# Variants of a helical minibinder against a Halogeometricum DUF7344 protein

The target was a DUF7344 domain-containing protein from Halogeometricum, and the sequence used may represent just one domain of it. Its binding site lay mainly along a helix with exposed aromatic and aliphatic side chains, bordered by charged residues.

Target sequence: MDGNSEQFRLLSQRRRLVVLSVLRERDEPTTLDELATEVGVRELDVPREELTDEQRNRILFSFHHVHIPKLIDADLVEYASSDEESVRLTDEMESVERILDIVFDD

Starting binder, 74 residues with three helices: SPMERALRRVRRFMRRVARAIVGPPSGERDAAIERILRKIAEADTPRQQLQEQSDRWFDEFMRQLDAIRRRQQQ

Predicted starting complex, target first:
Amino acid sequence: MDGNSEQFRLLSQRRRLVVLSVLRERDEPTTLDELATEVGVRELDVPREELTDEQRNRILFSFHHVHIPKLIDADLVEYASSDEESVRLTDEMESVERILDIVFDD
Amino acid sequence: SPMERALRRVRRFMRRVARAIVGPPSGERDAAIERILRKIAEADTPRQQLQEQSDRWFDEFMRQLDAIRRRQQQ
């Protein structure tokens, strides 16, 4: 835990934890549009059909200027395509798996 | 720089949203986008506050786009 205190502060923001959880479960490159949809469904606890474009775009906006840059800086996420519209987990994700297990019961 | 790359991605995203709401590029549309980008670039905000500012900046952007759309309808 001490060696990962910087990672713990990064993960104290709930949306970033949800992002990592979604990517872990999908275990494949994921578009930012689909990631925003999955995050919105979980955060708002609504069916995918009830998520509005405004709700999705608000999440996407935060991905572009806050969350994805911070996750890339921490080497937990990387772009998976040359157009930078898809992301995936890096091998460094193993260092945070225990934290995710604690935060998310499953 | 990482910041410049991030701002380029944000600009691309905001252009997509603006096209959906107000249509093709215009001087007013681009000015609204650049005003928000300037705020992002100038922010020196603690990590916790960045999420709260994200929502405020998005709301401001949407408000500017709505104003443009209303004027187009006159």

In the starting model, the binder's Val10, Phe13, Met14 and Val17 on helix 1, Ile40 on helix 2, and Leu50, Ser54, Trp57 and Phe58 on helix 3 gathered around the target helix between Asn57 and Val66. Salt bridges reached the target's Asp33, Arg58 and Glu84.

Each structure and effect described here came from a prediction, not a measurement. Every candidate was made from the running best and compared with it, beginning with the starting design.

## Phe58Ser

Phe58Ser, on binder helix 3, was predicted to be severely damaging. The phenyl ring had rested against the target's Asn57, Arg58 and Phe61, and with serine the binder could no longer be placed confidently. A small hydroxyl side chain probably left that broad patch uncovered.

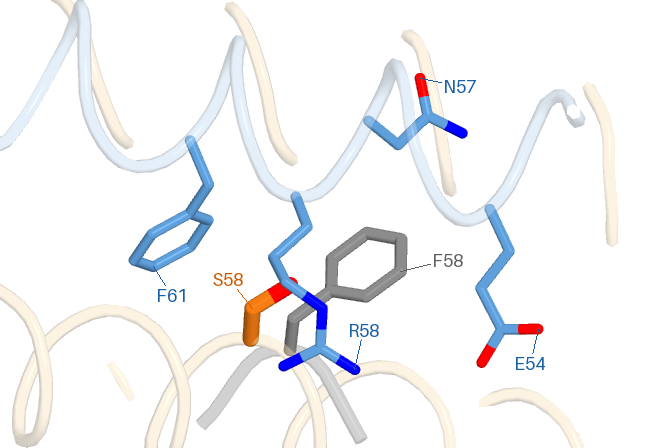
Phe58Ser is shown with the old side chain in gray, the new one in orange, and the target's Glu54, Asn57, Arg58 and Phe61 in blue. Here and below, any dashes link polar atoms that lie close in one sampled model; the text goes by what most predictions agree on, which may be fewer bonds.

## Phe58Gln

With Phe58Gln, predicted affinity fell sharply, and no reliable binding arrangement emerged. Glutamine reaches farther than serine and could in principle hydrogen-bond to the target's Asn57, but its amide seemed a poor substitute for a ring beside target Phe61.

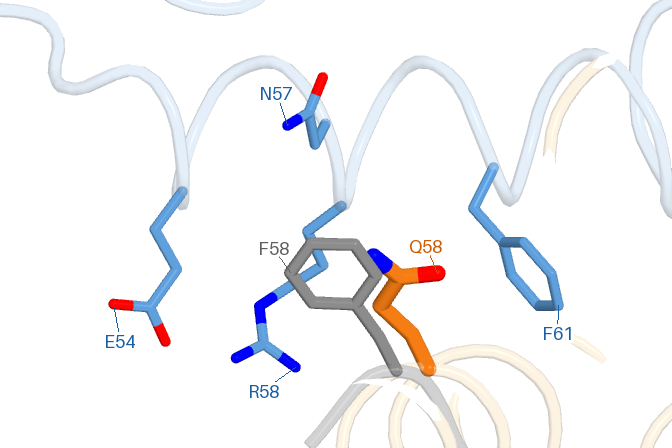
Phe58Gln is shown beside the target's Glu54, Asn57, Arg58 and Phe61.

## Phe13Thr + Phe58His

Phe13Thr + Phe58His was expected to reduce affinity greatly. Phe13, on binder helix 1, had spanned the target's Asn57, Leu60, Phe61 and His64, so this candidate replaced both phenylalanines flanking target Phe61. Its placement was uncertain. Threonine is short and histidine is a smaller, more polar ring, so either edit could have weakened the packing.

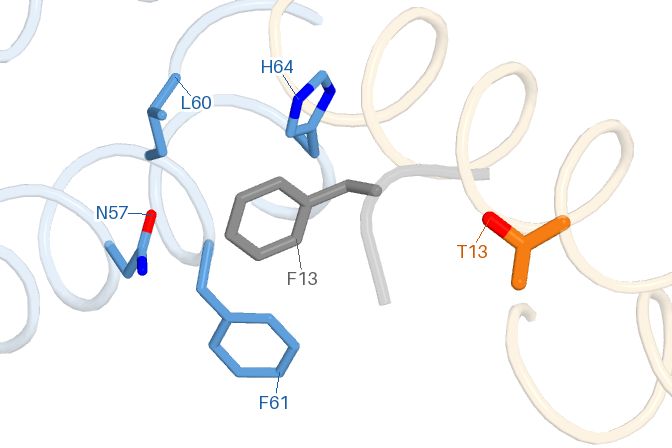
Phe13Thr is shown near the target's Asn57, Leu60, Phe61 and His64, with the variant laid onto the earlier design's pose.

## Arg5Leu + Ile36Val

Predicted binding was reduced by Arg5Leu + Ile36Val. Arg5 on binder helix 1 had made no persistent target contact, and Ile36 on helix 2 had only grazed the target's Phe61, yet the candidate lacked a well-defined pose. The contacts did not explain this loss or reveal which edit mattered.

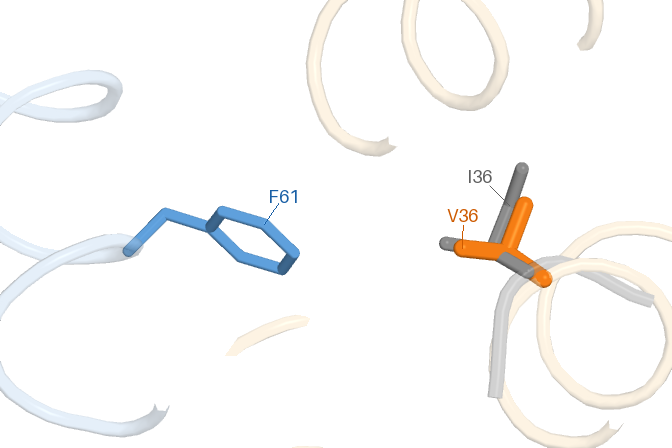
Ile36Val is shown next to the target's Phe61.

## Phe13Glu + Phe58Thr

Phe13Glu + Phe58Thr was expected to hurt badly. Both binder rings that had met the target's Asn57 and Phe61 were gone, and the complex could not be modelled with confidence. Burying a carboxylate near target Leu60 would probably be costly, while threonine offers little of a ring's surface, though the two effects were not separated.

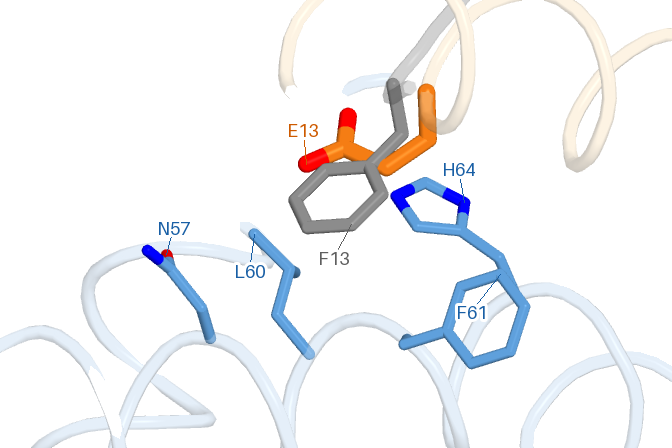
Phe13Glu is shown among the target's Asn57, Leu60, Phe61 and His64.

## Phe13Trp

Phe13Trp was predicted to be damaging. The binder kept an aromatic side chain but lost its dependable placement. The space framed by the target's Asn57, Leu60, Phe61 and His64 may have suited a phenyl ring better than the bulkier indole, suggesting that shape mattered as well as aromatic character.

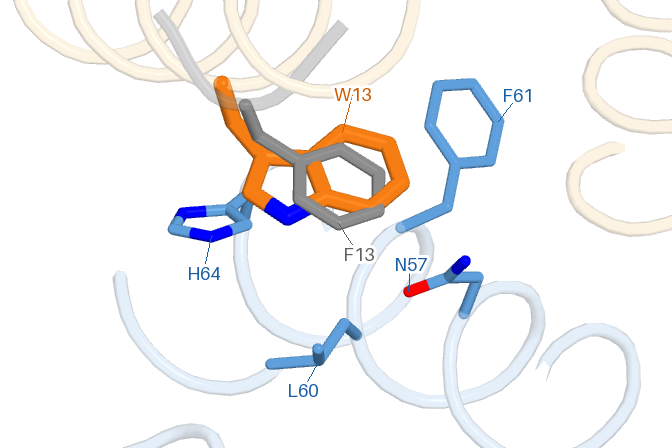
Phe13Trp is shown with the target's Asn57, Leu60, Phe61 and His64.

## Arg47Trp + Phe58Arg

Predicted affinity fell steeply with Arg47Trp + Phe58Arg, both on binder helix 3. Arg47 had sat near the target's like-charged Arg9 and Lys70, so replacing it might have eased repulsion. The other edit, however, traded a packed ring for a positive charge beside target Arg58. No trustworthy pose resulted, and the tryptophan's own effect remained unknown.

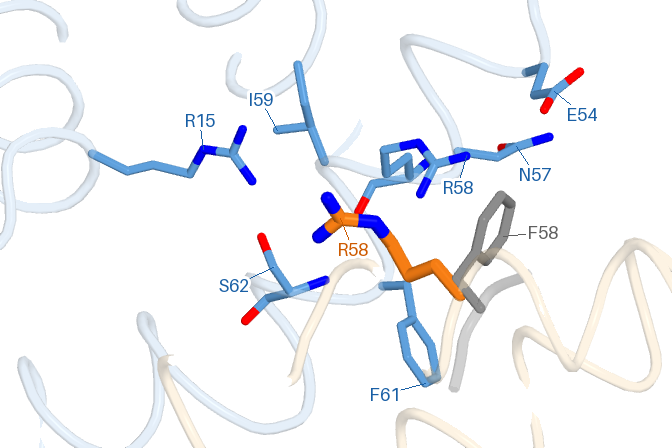
Phe58Arg is shown with the variant laid onto the earlier design's pose, among target residues including Glu54, Asn57, Arg58 and Phe61.

## Asp55His

Asp55His was predicted to be tolerated, with about the same result as the running best, and was not kept. The aspartate on binder helix 3 had formed a salt bridge with the target's Arg58, whereas histidine lay against that arginine and target Phe8. The new packing may have offset the lost charge pair, or the pair may have contributed little.

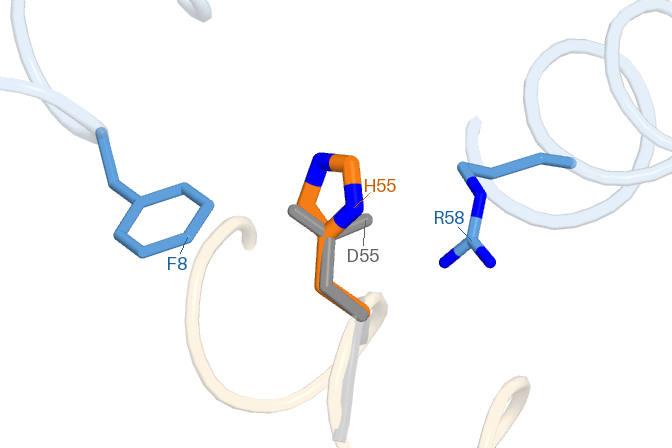
Asp55His is shown by the target's Phe8 and Arg58, with the old binder laid onto the new pose.

## Phe58Leu

Phe58Leu greatly reduced predicted binding and left the binder's position unresolved. Leucine preserved hydrophobicity, so the losses with serine and glutamine were unlikely to reflect polarity alone. The target's Asn57, Arg58 and Phe61 apparently favored the reach and flat face of a phenyl ring.

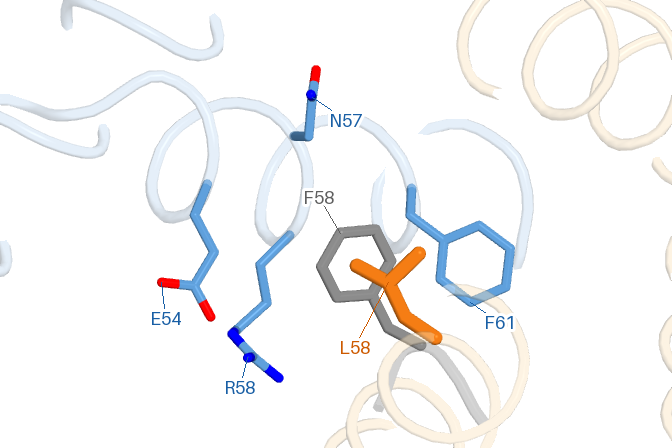
Phe58Leu is shown against the target's Glu54, Asn57, Arg58 and Phe61.

## Leu50Arg

Predicted binding was essentially unchanged by Leu50Arg. The leucine on binder helix 3 had touched the target's Val66, while arginine found no lasting partner, and binder Val17 also lost contact with target Asn57. Those contacts therefore seemed to carry little weight. The edit was not retained.

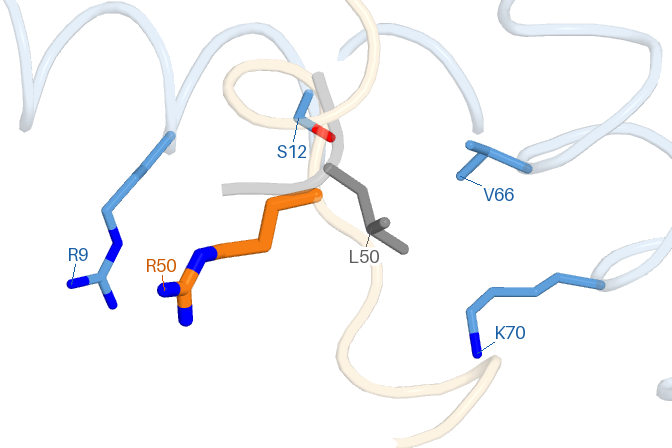
Leu50Arg is shown near the target's Arg9, Ser12, Val66 and Lys70.

## Ile40His

Ile40His was expected to reduce affinity. The isoleucine had reached from binder helix 2 to the target's Phe61 and His65, and the histidine candidate gave no convincing complex. A polar, planar side chain probably fitted against those two rings less well than a branched hydrocarbon.

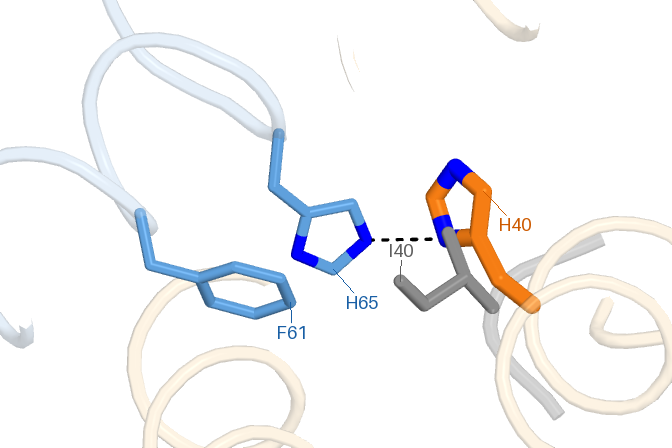
Ile40His is shown beside the target's Phe61 and His65.

## Val10Asn

Val10Asn lowered predicted affinity. Valine on binder helix 1 had nestled against the target's His64 and His65, and with asparagine the binding geometry became uncertain. The two residues are similar in size, so the likelier cost was burying an amide without suitable hydrogen-bond partners.

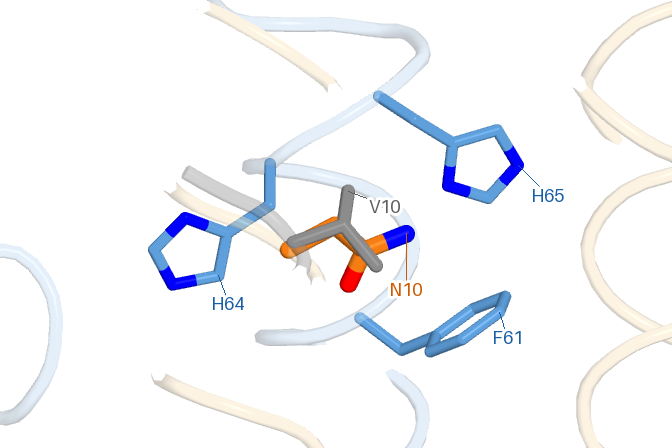
Val10Asn is shown with the target's Phe61, His64 and His65.

## Ala6Met + Gln53Leu

Ala6Met + Gln53Leu was predicted to be strongly advantageous, and this candidate became the running best. Ala6 on binder helix 1 had scarcely reached the target's His64, whereas the longer, flexible methionine lay against target His65, plausibly extending the packed surface.

Position 53 on binder helix 3 had no consistent target contact as either residue, although leucine might have stabilized the binder's own fold. Neither edit was tried alone, so the gain belonged to the pair, and both were carried forward.

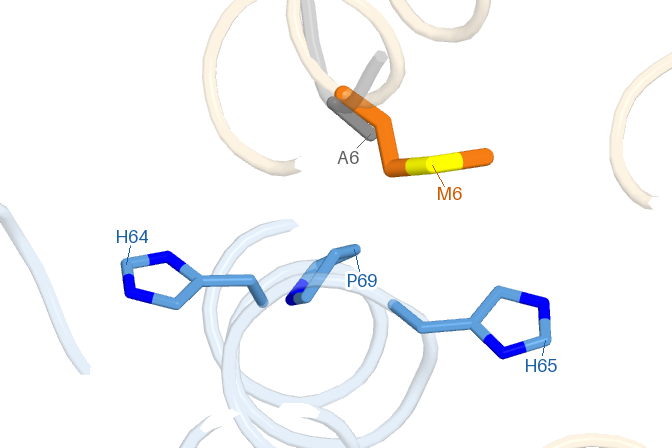
Ala6Met is shown alongside the target's His64, His65 and Pro69.

## Leu50Lys + Asp59Leu

Leu50Lys + Asp59Leu was expected to hurt and was set aside. On binder helix 3, Lys50 preserved the contact with the target's Val66. Asp59 had paired with target Arg58 while lying near the like-charged Glu54, and leucine merely brushed that glutamate. Binder Asp55 also lost its salt bridge to Arg58. Losing both bridges may have outweighed any relief from repulsion, but a cost from the lysine could not be excluded.

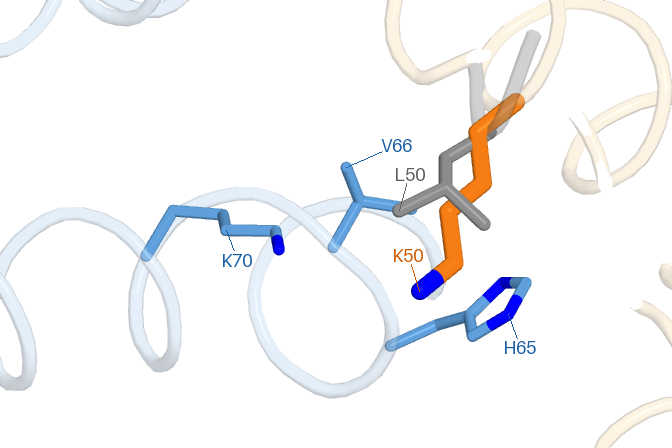
Leu50Lys is shown near the target's His65, Val66 and Lys70.

## Arg47Glu

Predicted binding was improved by Arg47Glu, which joined Met6 and Leu53 in the new running best. In the preceding running best, this arginine on binder helix 3 had held no stable contact with the target. Glutamate formed salt bridges with the target's Arg16 and Lys70, so matching this basic patch was the likely benefit. The gain came despite the loss of the bridge between binder Asp55 and target Arg58.

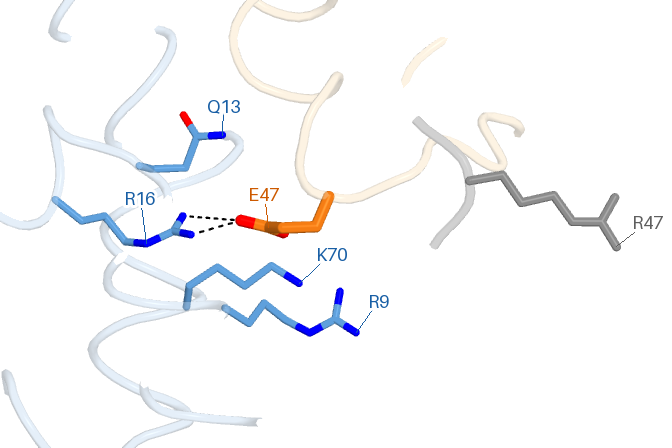
Arg47Glu is shown with the target's Arg9, Gln13, Arg16 and Lys70, with the old binder laid onto the new pose.

## Met6Arg + Phe13Ile

With Met6Arg + Phe13Ile, predicted affinity fell a long way, and neither edit was kept. Binder Met6 had by then been contacting the target's His65 and Pro69. Arginine stayed against His65 and hydrogen-bonded to its backbone, but gave up Pro69. Binder Ile13 still met target Leu60 and His64 while losing Asn57 and Phe61.

Elsewhere, binder Arg9 gained contact with target His64, and binder Asp55 switched from packing against target Arg58 to a salt bridge. These additions apparently could not make up for thinner packing at the edited positions, whose separate costs were unknown.

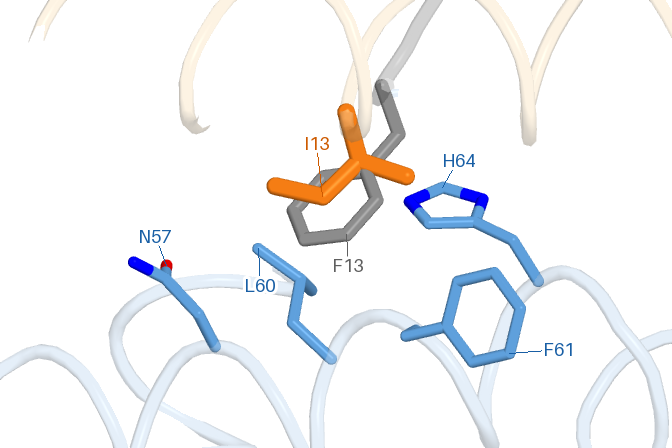
Phe13Ile is shown among the target's Asn57, Leu60, Phe61 and His64.

## Ser54Val

Ser54Val was predicted to be damaging, so the serine stayed. From binder helix 3, it had both touched and hydrogen-bonded to the target's His65. Valine contacted target Phe61, Ser62 and His65 but had no hydroxyl to make that bond. Binder Met6 also lost target Pro69, while binder Asp55 traded packing for a salt bridge with target Arg58. The added hydrophobic contact probably did not repay the lost hydrogen bond and disturbed packing.

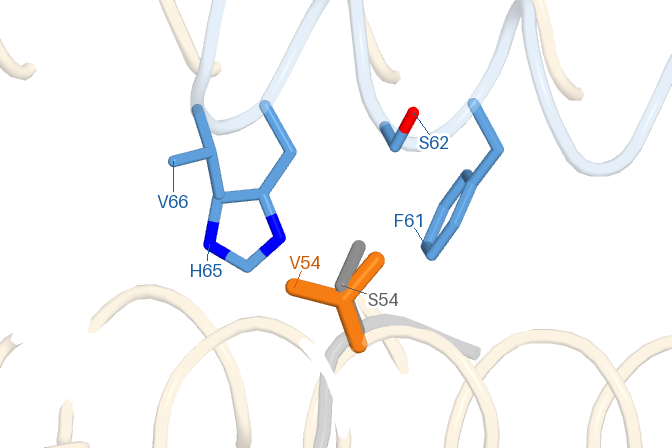
Ser54Val is shown beside the target's Phe61, Ser62, His65 and Val66.

## The overall best: Ala6Met + Arg47Glu + Gln53Leu

The highest-ranked design carried Ala6Met + Arg47Glu + Gln53Leu. Its predicted binding was greatly improved over the start, and its interface was modelled with confidence.

Final binder sequence: SPMERMLRRVRRFMRRVARAIVGPPSGERDAAIERILRKIAEADTPEQQLQELSDRWFDEFMRQLDAIRRRQQQ

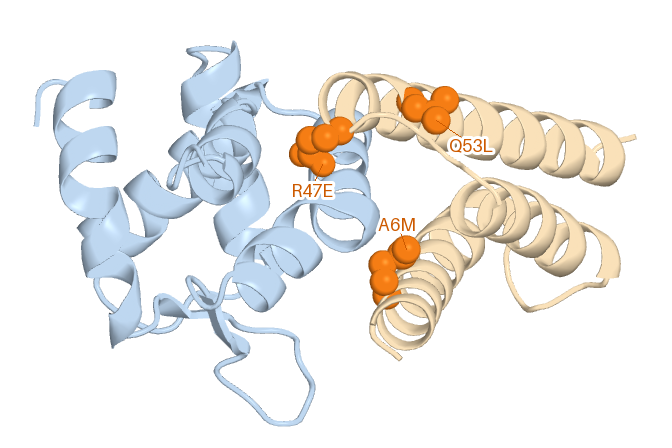
The whole final complex is shown with the target in pale blue, the binder in pale orange, and the side chains changed by Ala6Met + Arg47Glu + Gln53Leu as orange spheres.

## What this target wants from a binder

The predictions favored close hydrophobic packing around the target's Phe61, His64 and His65. Phenylalanine was preferred at binder positions 13 and 58, with the clearest evidence at 58, where even leucine was very costly. Branched hydrocarbons suited binder positions 10 and 40, and a small hydrogen-bonding serine suited 54. The binder's Met14 and Trp57 also lined this core but were never varied. Met6 and Leu53 were favored as a pair, with only the methionine steadily touching the target.

Around that core, the predictions favored complementary charge, most clearly glutamate at binder position 47 facing the target's Arg16 and Lys70. Keeping binder Asp59 opposite target Arg58 looked prudent, although it was never changed alone. Arginines on binder helix 1 paired with the target's Asp33, Glu84 and Glu85, but their contribution was untested. Binder positions 50 and 55 allowed some latitude.

The changes to avoid, by these predictions, were shrinking or enlarging the central phenyl rings, putting polar side chains in place of the packed valine and isoleucine, and trading the serine's hydrogen bond to target His65 for hydrophobic bulk.